Biochemist: Which surface of the target, the copper chaperone CopZ, does this nanobody cover? Here are the sequences.

Target: MANKTITLDVTGMSCDGCVKAVRAALTGVEGVSEADVNLESHTAVVTYDDSTATVETMIAEVEDFGYGAARQN

Starting binder: QVQLVESGGGLVRTGGSLRLSCAASGSIIRRHPVKWYRQAPGLQREWIATITPPGRTFYASSVEGRFTGSRENEETVYLYLNNLEPEDTAVYYCEVFDARIRRSYWGQGTQVTVSS

Predicted complex (target, then binder):
Amino acid sequence: MANKTITLDVTGMSCDGCVKAVRAALTGVEGVSEADVNLESHTAVVTYDDSTATVETMIAEVEDFGYGAARQN
Amino acid sequence: QVQLVESGGGLVRTGGSLRLSCAASGSIIRRHPVKWYRQAPGLQREWIATITPPGRTFYASSVEGRFTGSRENEETVYLYLNNLEPEDTAVYYCEVFDARIRRSYWGQGTQVTVSS
């Protein structure tokens, strides 16, 4: 089980409720163990098992909740 | 022009229930999270609930277990307020954030008053 970390840029977060929703979207992805969502920096740092979860699935789930997400360069 | 309208507020006794609704023109509620806030006199506006487009809900700890959000059609989101206490007295607002243009739309608010 390989735990990797990635940072996503998250758009559309304006309050603590947005942070909760984005965190729930990310942790709801099978293989994601932790999501550290930061409102001030507009980022999420996601810890995940790359054999089970993909970044594309994480982005899709955040977008399904009505927010934007993209890999940070 | 997008308008949000909250309704359903009123005067209720401690332990009572109310159903708030948030309605919007133009189906903006269908594609965006709907957030509920409240503001008591002299306090900062407090986030209390989010209802996402697929219908998942999230709550502030102060209301979790007592308030329930529901997305029942494309134009309206509801917030069911149960076991109300005087501390829940506030103006309740709904907000939609459009992430594509980074713009918030707010309603004018609906007053909830809880008497002892």

Structural biologist: It covers parts of two helices and their adjoining loops. One stretch of the target runs from G12 to A24 and includes C15 and C18; the other comprises F65, G66 and Y67. Numbering is sequential along each chain, with no antibody scheme. Every structure here is predicted, and every verdict on binding is computed from those structures rather than measured.

Biochemist: Each step changes the parent sequence, meaning the best binder so far. I'm tempted to drop F58R, in CDR2, from the panel. Would I miss a better binder?

Structural biologist: No, it is predicted to bind about the same, so the parent stays. F58 lies against the target's helix at K20, A21 and A24. R58 instead forms salt bridges with the target's E61 and D64 and touches F65, with the binder in a different pose. The new charge pairs may compensate for the lost ring contacts.

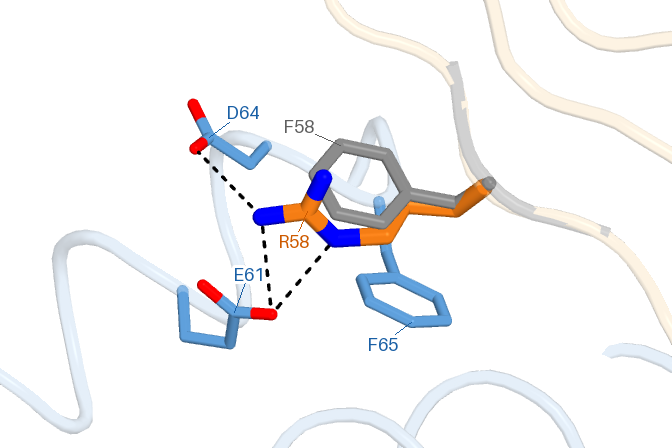
F58R near the target's E61, D64 and F65, with the old binder laid onto the new pose, the old side chain gray, the new one orange and target residues blue. Throughout, dashed lines are the polar contacts of just the one model drawn; the description keeps to bonds found in a majority of the models.

Biochemist: Pick the word for binding after E95S, at the base of CDR3: stronger or weaker?

Structural biologist: Neither; it is predicted to be about equal. E95 only grazes the target's S14, and the shorter, uncharged serine has no consistent contact. The pose shifts here too, with no advantage, so we keep E95.

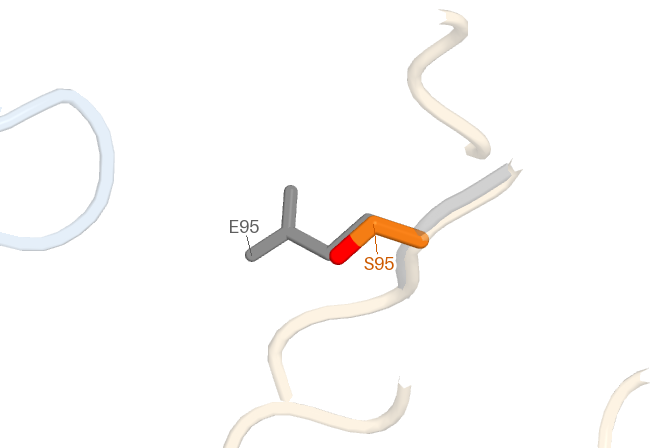
E95S, with the old binder laid onto the new pose and no target residue close enough to draw.

Biochemist: After F58P, does the binder attach better than before?

Structural biologist: No, it is predicted to attach less well. The ring's contacts with the target's K20, A21 and A24 give way to a complex that cannot be placed reliably. Proline has little reach and restricts the backbone, and either could be responsible.

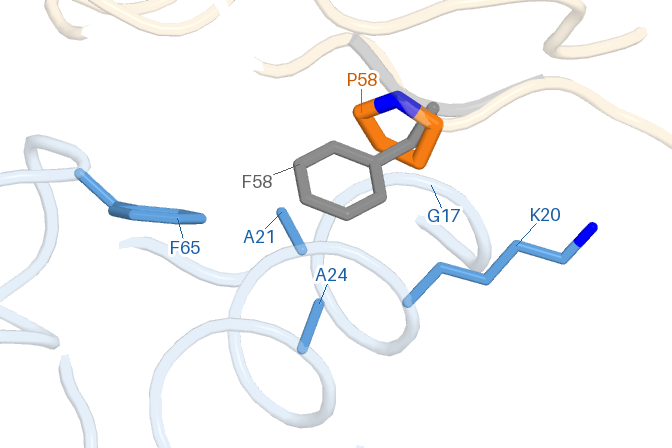
F58P laid onto the earlier design's pose, with the target's G17, K20, A21, A24 and F65.

Biochemist: Would F97R, in CDR3, bind better or worse than the parent sequence?

Structural biologist: Worse, by the prediction. F97 rests on the target's loop at G12, whereas the arginine variant has no dependable docking position. Glycine leaves backbone exposed, which probably suits a flat ring better than a flexible, charged chain.

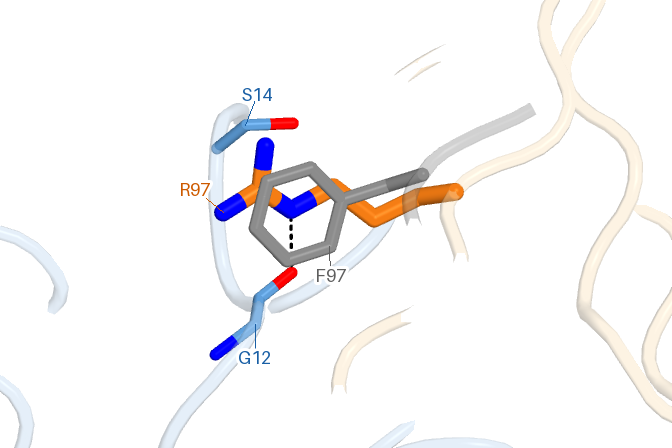
F97R beside the target's G12 and S14.

Biochemist: Could T52F, in CDR2, cost the binder some of its grip?

Structural biologist: Yes, the predicted grip loosens. T52 sits against the target's F65, and with phenylalanine there the arrangement of the complex becomes uncertain. Two aromatic rings can pair well, but I suspect this spot lacks room for another.

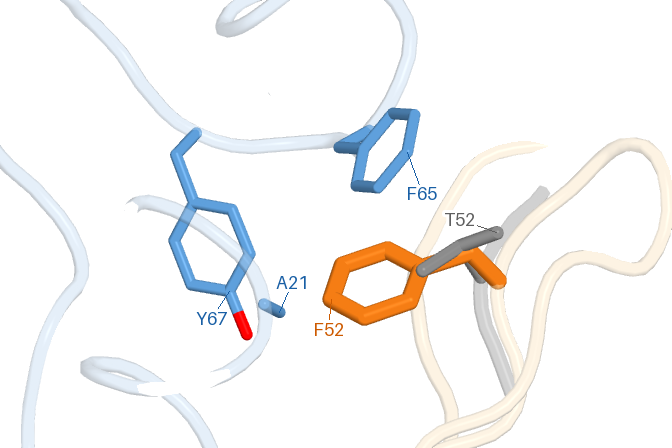
T52F laid onto the earlier design's pose, with the target's A21, F65 and Y67.

Biochemist: Claim: R103E, in CDR3, makes a better binder than the parent. Agree or disagree?

Structural biologist: Disagree; predicted binding is about equal. Neither arginine nor glutamate keeps in contact with the target, which is probably why reversing the charge matters so little. The parent is still the starting sequence.

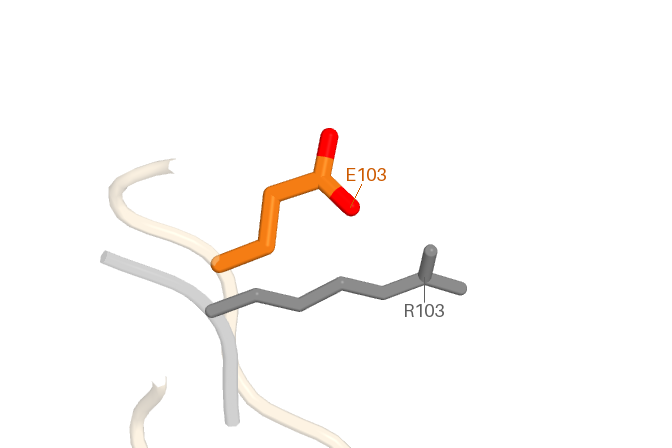
R103E, with no target residue close enough to draw.

Biochemist: Would leaving out K35V, in CDR1, mean missing a better binder?

Structural biologist: Yes, keep it; it is predicted to bind better and becomes the parent sequence. K35 hydrogen-bonds to the target's S14 and leans on C18, while V35 just brushes C15 and C18. The contacts alone don't explain the gain. Perhaps burying a charged lysine beside those cysteines costs more than its hydrogen bond repays.

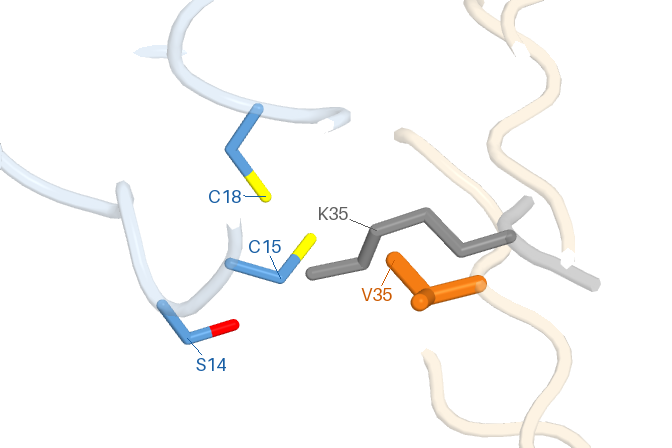
K35V beside the target's S14, C15 and C18.

Biochemist: With K35V in place, is binding stronger or weaker after P53H, in CDR2?

Structural biologist: Neither; the two are predicted to be about level, and P53 stays. Proline touches the target's F65 and G66. Histidine keeps the F65 contact, hydrogen-bonds to the backbone of D64 and makes a backbone-to-backbone hydrogen bond with F65. It loses G66, though, which may offset those additions.

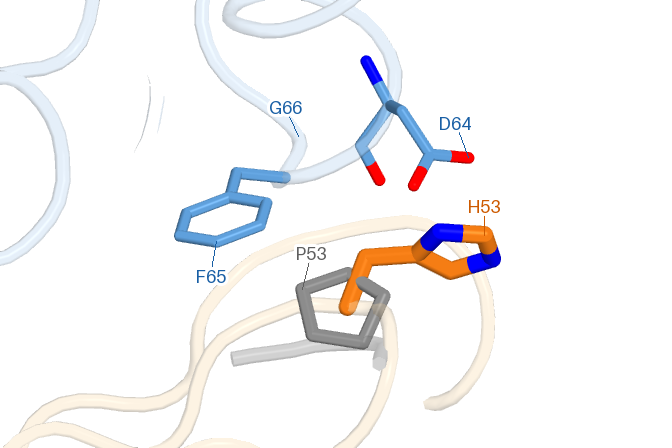
P53H beside the target's D64, F65 and G66.

Biochemist: Does T50V, also in CDR2, make the binder attach better?

Structural biologist: Yes, far better in the prediction, and it joins K35V in the parent. Both residues sit against the target's G17, so no new contact accounts for it. Valine has nearly threonine's shape, with a methyl replacing the hydroxyl. My inference is that this close fit against the helix favors a small nonpolar group over a hydroxyl that must shed its water.

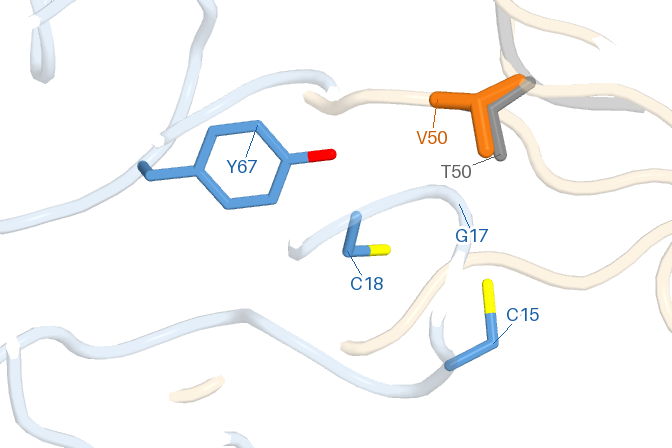
T50V with the target's C15, G17, C18 and Y67.

Biochemist: Would P53L bind better or worse than that new parent?

Structural biologist: It is predicted to bind better, and we carry it forward. Leucine keeps proline's contacts with the target's F65 and G66 and adds a backbone-to-backbone hydrogen bond with F65. Unlike proline, it has an amide hydrogen to donate. Histidine makes that bond too, so the benefit may lie in having it while still covering G66. Elsewhere, the binder's F97 gains a contact with the target's S14.

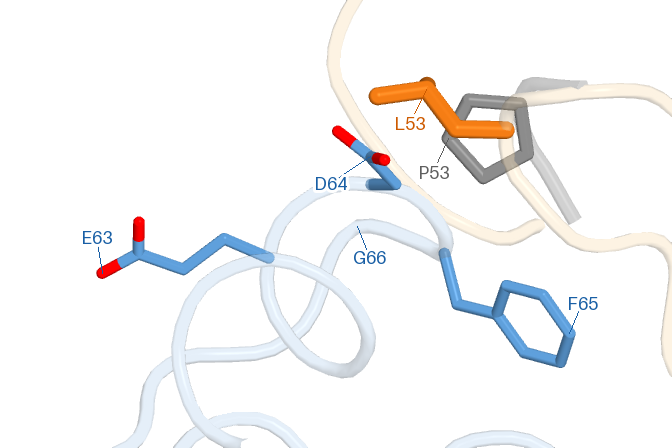
P53L with the target's E63, D64, F65 and G66.

Biochemist: Could going on to L53F cost some grip?

Structural biologist: Yes, the modelled grip loosens, so leucine stays. Phenylalanine preserves the backbone bond with the target's F65 but loses the snug contacts with F65 and G66. A branched aliphatic side chain seems to fit this edge better than a rigid ring.

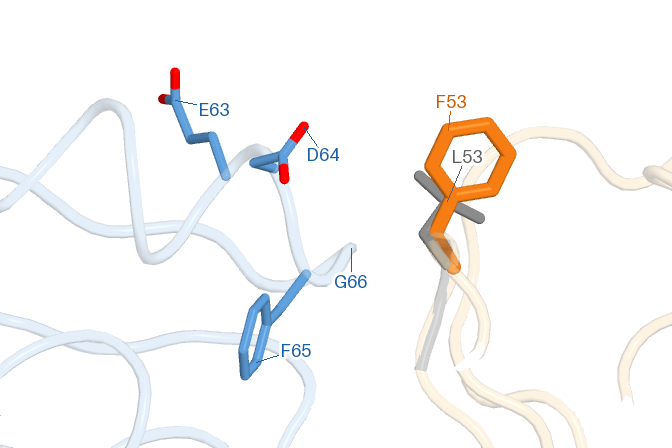
L53F with the target's E63, D64, F65 and G66.

Biochemist: Claim: R56P, in CDR2, improves on the parent sequence. Agree?

Structural biologist: Disagree; it is predicted to bind worse. Both arginine and proline touch the target's F65, and the binder's P54 even gains a contact with the target's D64. The contacts don't explain the decline, though proline might strain the loop.

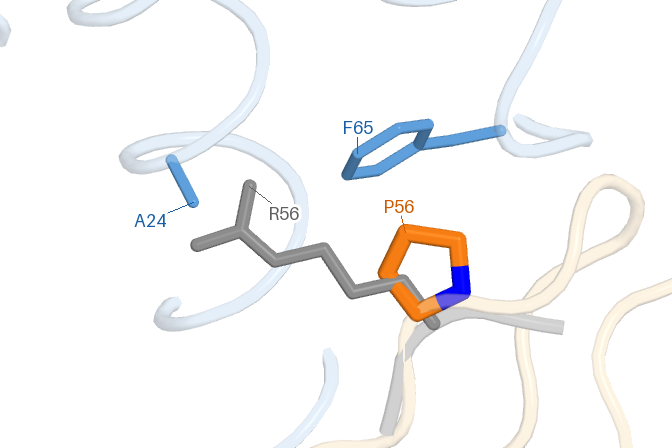
R56P with the target's A24 and F65.

Biochemist: Now F58R again, on the parent carrying K35V, T50V and P53L. Would dropping it mean missing a better binder?

Structural biologist: No, drop it; predicted binding falls sharply. F58 here spans the target's K20, A21, A24 and F65, and the arginine variant finds no trustworthy pose. Its earlier tie comes with a different pose, which this parent may not accommodate. A change that looks neutral in one sequence can be costly in another.

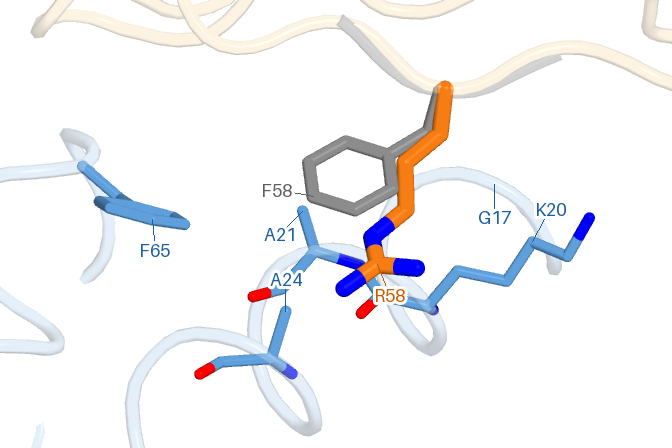
F58R laid onto the earlier design's pose, with the target's G17, K20, A21, A24 and F65.

Biochemist: Stronger or weaker for Y59F, the next position in CDR2?

Structural biologist: Neither; about equal in the prediction, so Y59 remains. Both residues hydrogen-bond to the target's K20 through their backbone, which presumably makes the tyrosine hydroxyl dispensable. The binder's R56 loses its contact with the target's F65, at no evident cost.

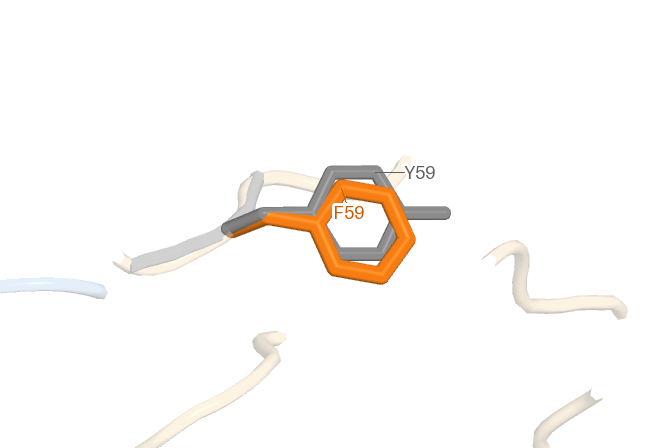
Y59F, with no target residue close enough to draw.

Biochemist: After A99P, in CDR3, does the binder attach better?

Structural biologist: No, it is expected to attach about as before, and we keep A99. Alanine touches the target's strand at T11, while proline touches neighboring G12. That looks like an even trade of small contacts at the rim.

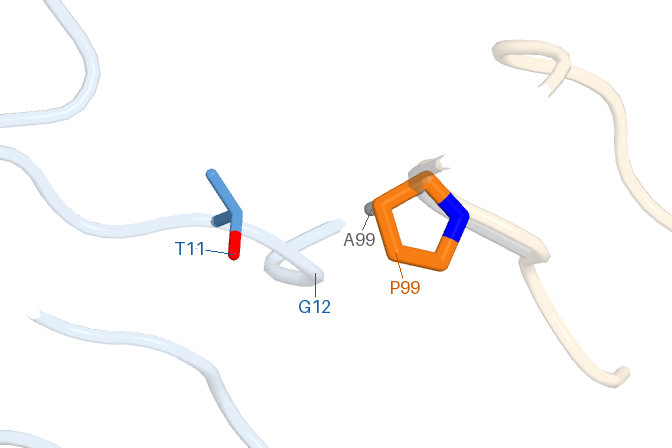
A99P beside the target's T11 and G12.

Biochemist: Would V50Y bind better or worse than the parent?

Structural biologist: Far worse, according to the prediction. V50 fits against the target's G17, but the tyrosine variant yields no credible placement. Threonine and valine are both compact, so the large ring probably holds the two surfaces apart.

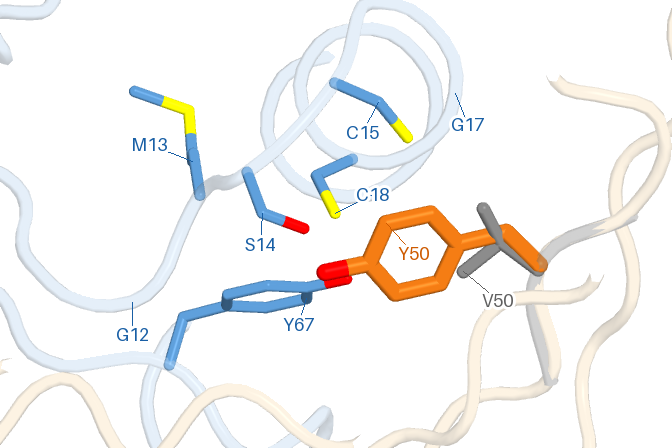
V50Y laid onto the earlier design's pose, with the target's G12, M13, S14, C15, G17, C18 and Y67.

Biochemist: Which design comes out best overall?

Structural biologist: The one with K35V, T50V and P53L. It is predicted to bind far better than the start, and its interface is modelled with confidence.

Best binder: QVQLVESGGGLVRTGGSLRLSCAASGSIIRRHPVVWYRQAPGLQREWIAVITLPGRTFYASSVEGRFTGSRENEETVYLYLNNLEPEDTAVYYCEVFDARIRRSYWGQGTQVTVSS

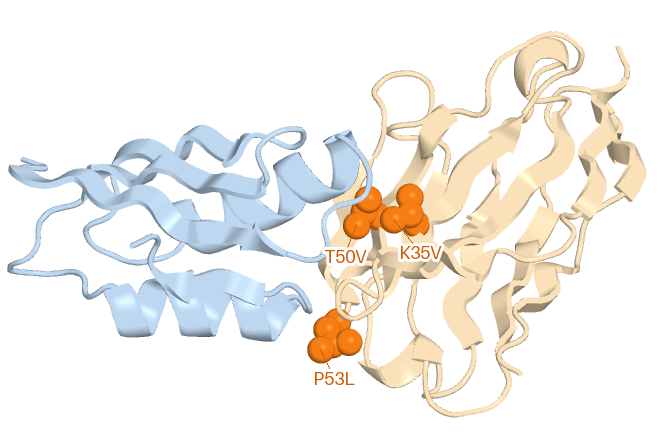
The whole final complex, with the target pale blue, the binder pale orange and the side chains that differ from the start as orange spheres.

Biochemist: So what does this target want from a binder?

Structural biologist: The predictions favor compact, nonpolar side chains facing its cysteine region: valine at binder position 35 against C15, and valine at 50 against G17. The binder's framework W47 lies alongside, covering the target's C15, D16, G17 and K20.

The other focus is the target's F65, surrounded by the binder's T52, L53, P54, R56 and F58. There the predictions favor a small residue at 52, a leucine at 53 that combines close contact with a backbone hydrogen bond, and phenylalanine at 58 to reach across to the target's K20, A21 and A24. The binder's F97 suits the target's loop at G12 and S14. Its P33 covers the target's G66 and Y67, although neither P33, W47 nor P54 is varied here.

The predictions argue against bulky rings at binder positions 50 and 52, phenylalanine at 53, proline at 56 or 58, and arginine at 97 or, in the improved binder, at 58. The changes tried at 59, 95, 99 and 103 make little difference. On this surface, close nonpolar fit appears to count for more than extra charges or side-chain hydrogen bonds.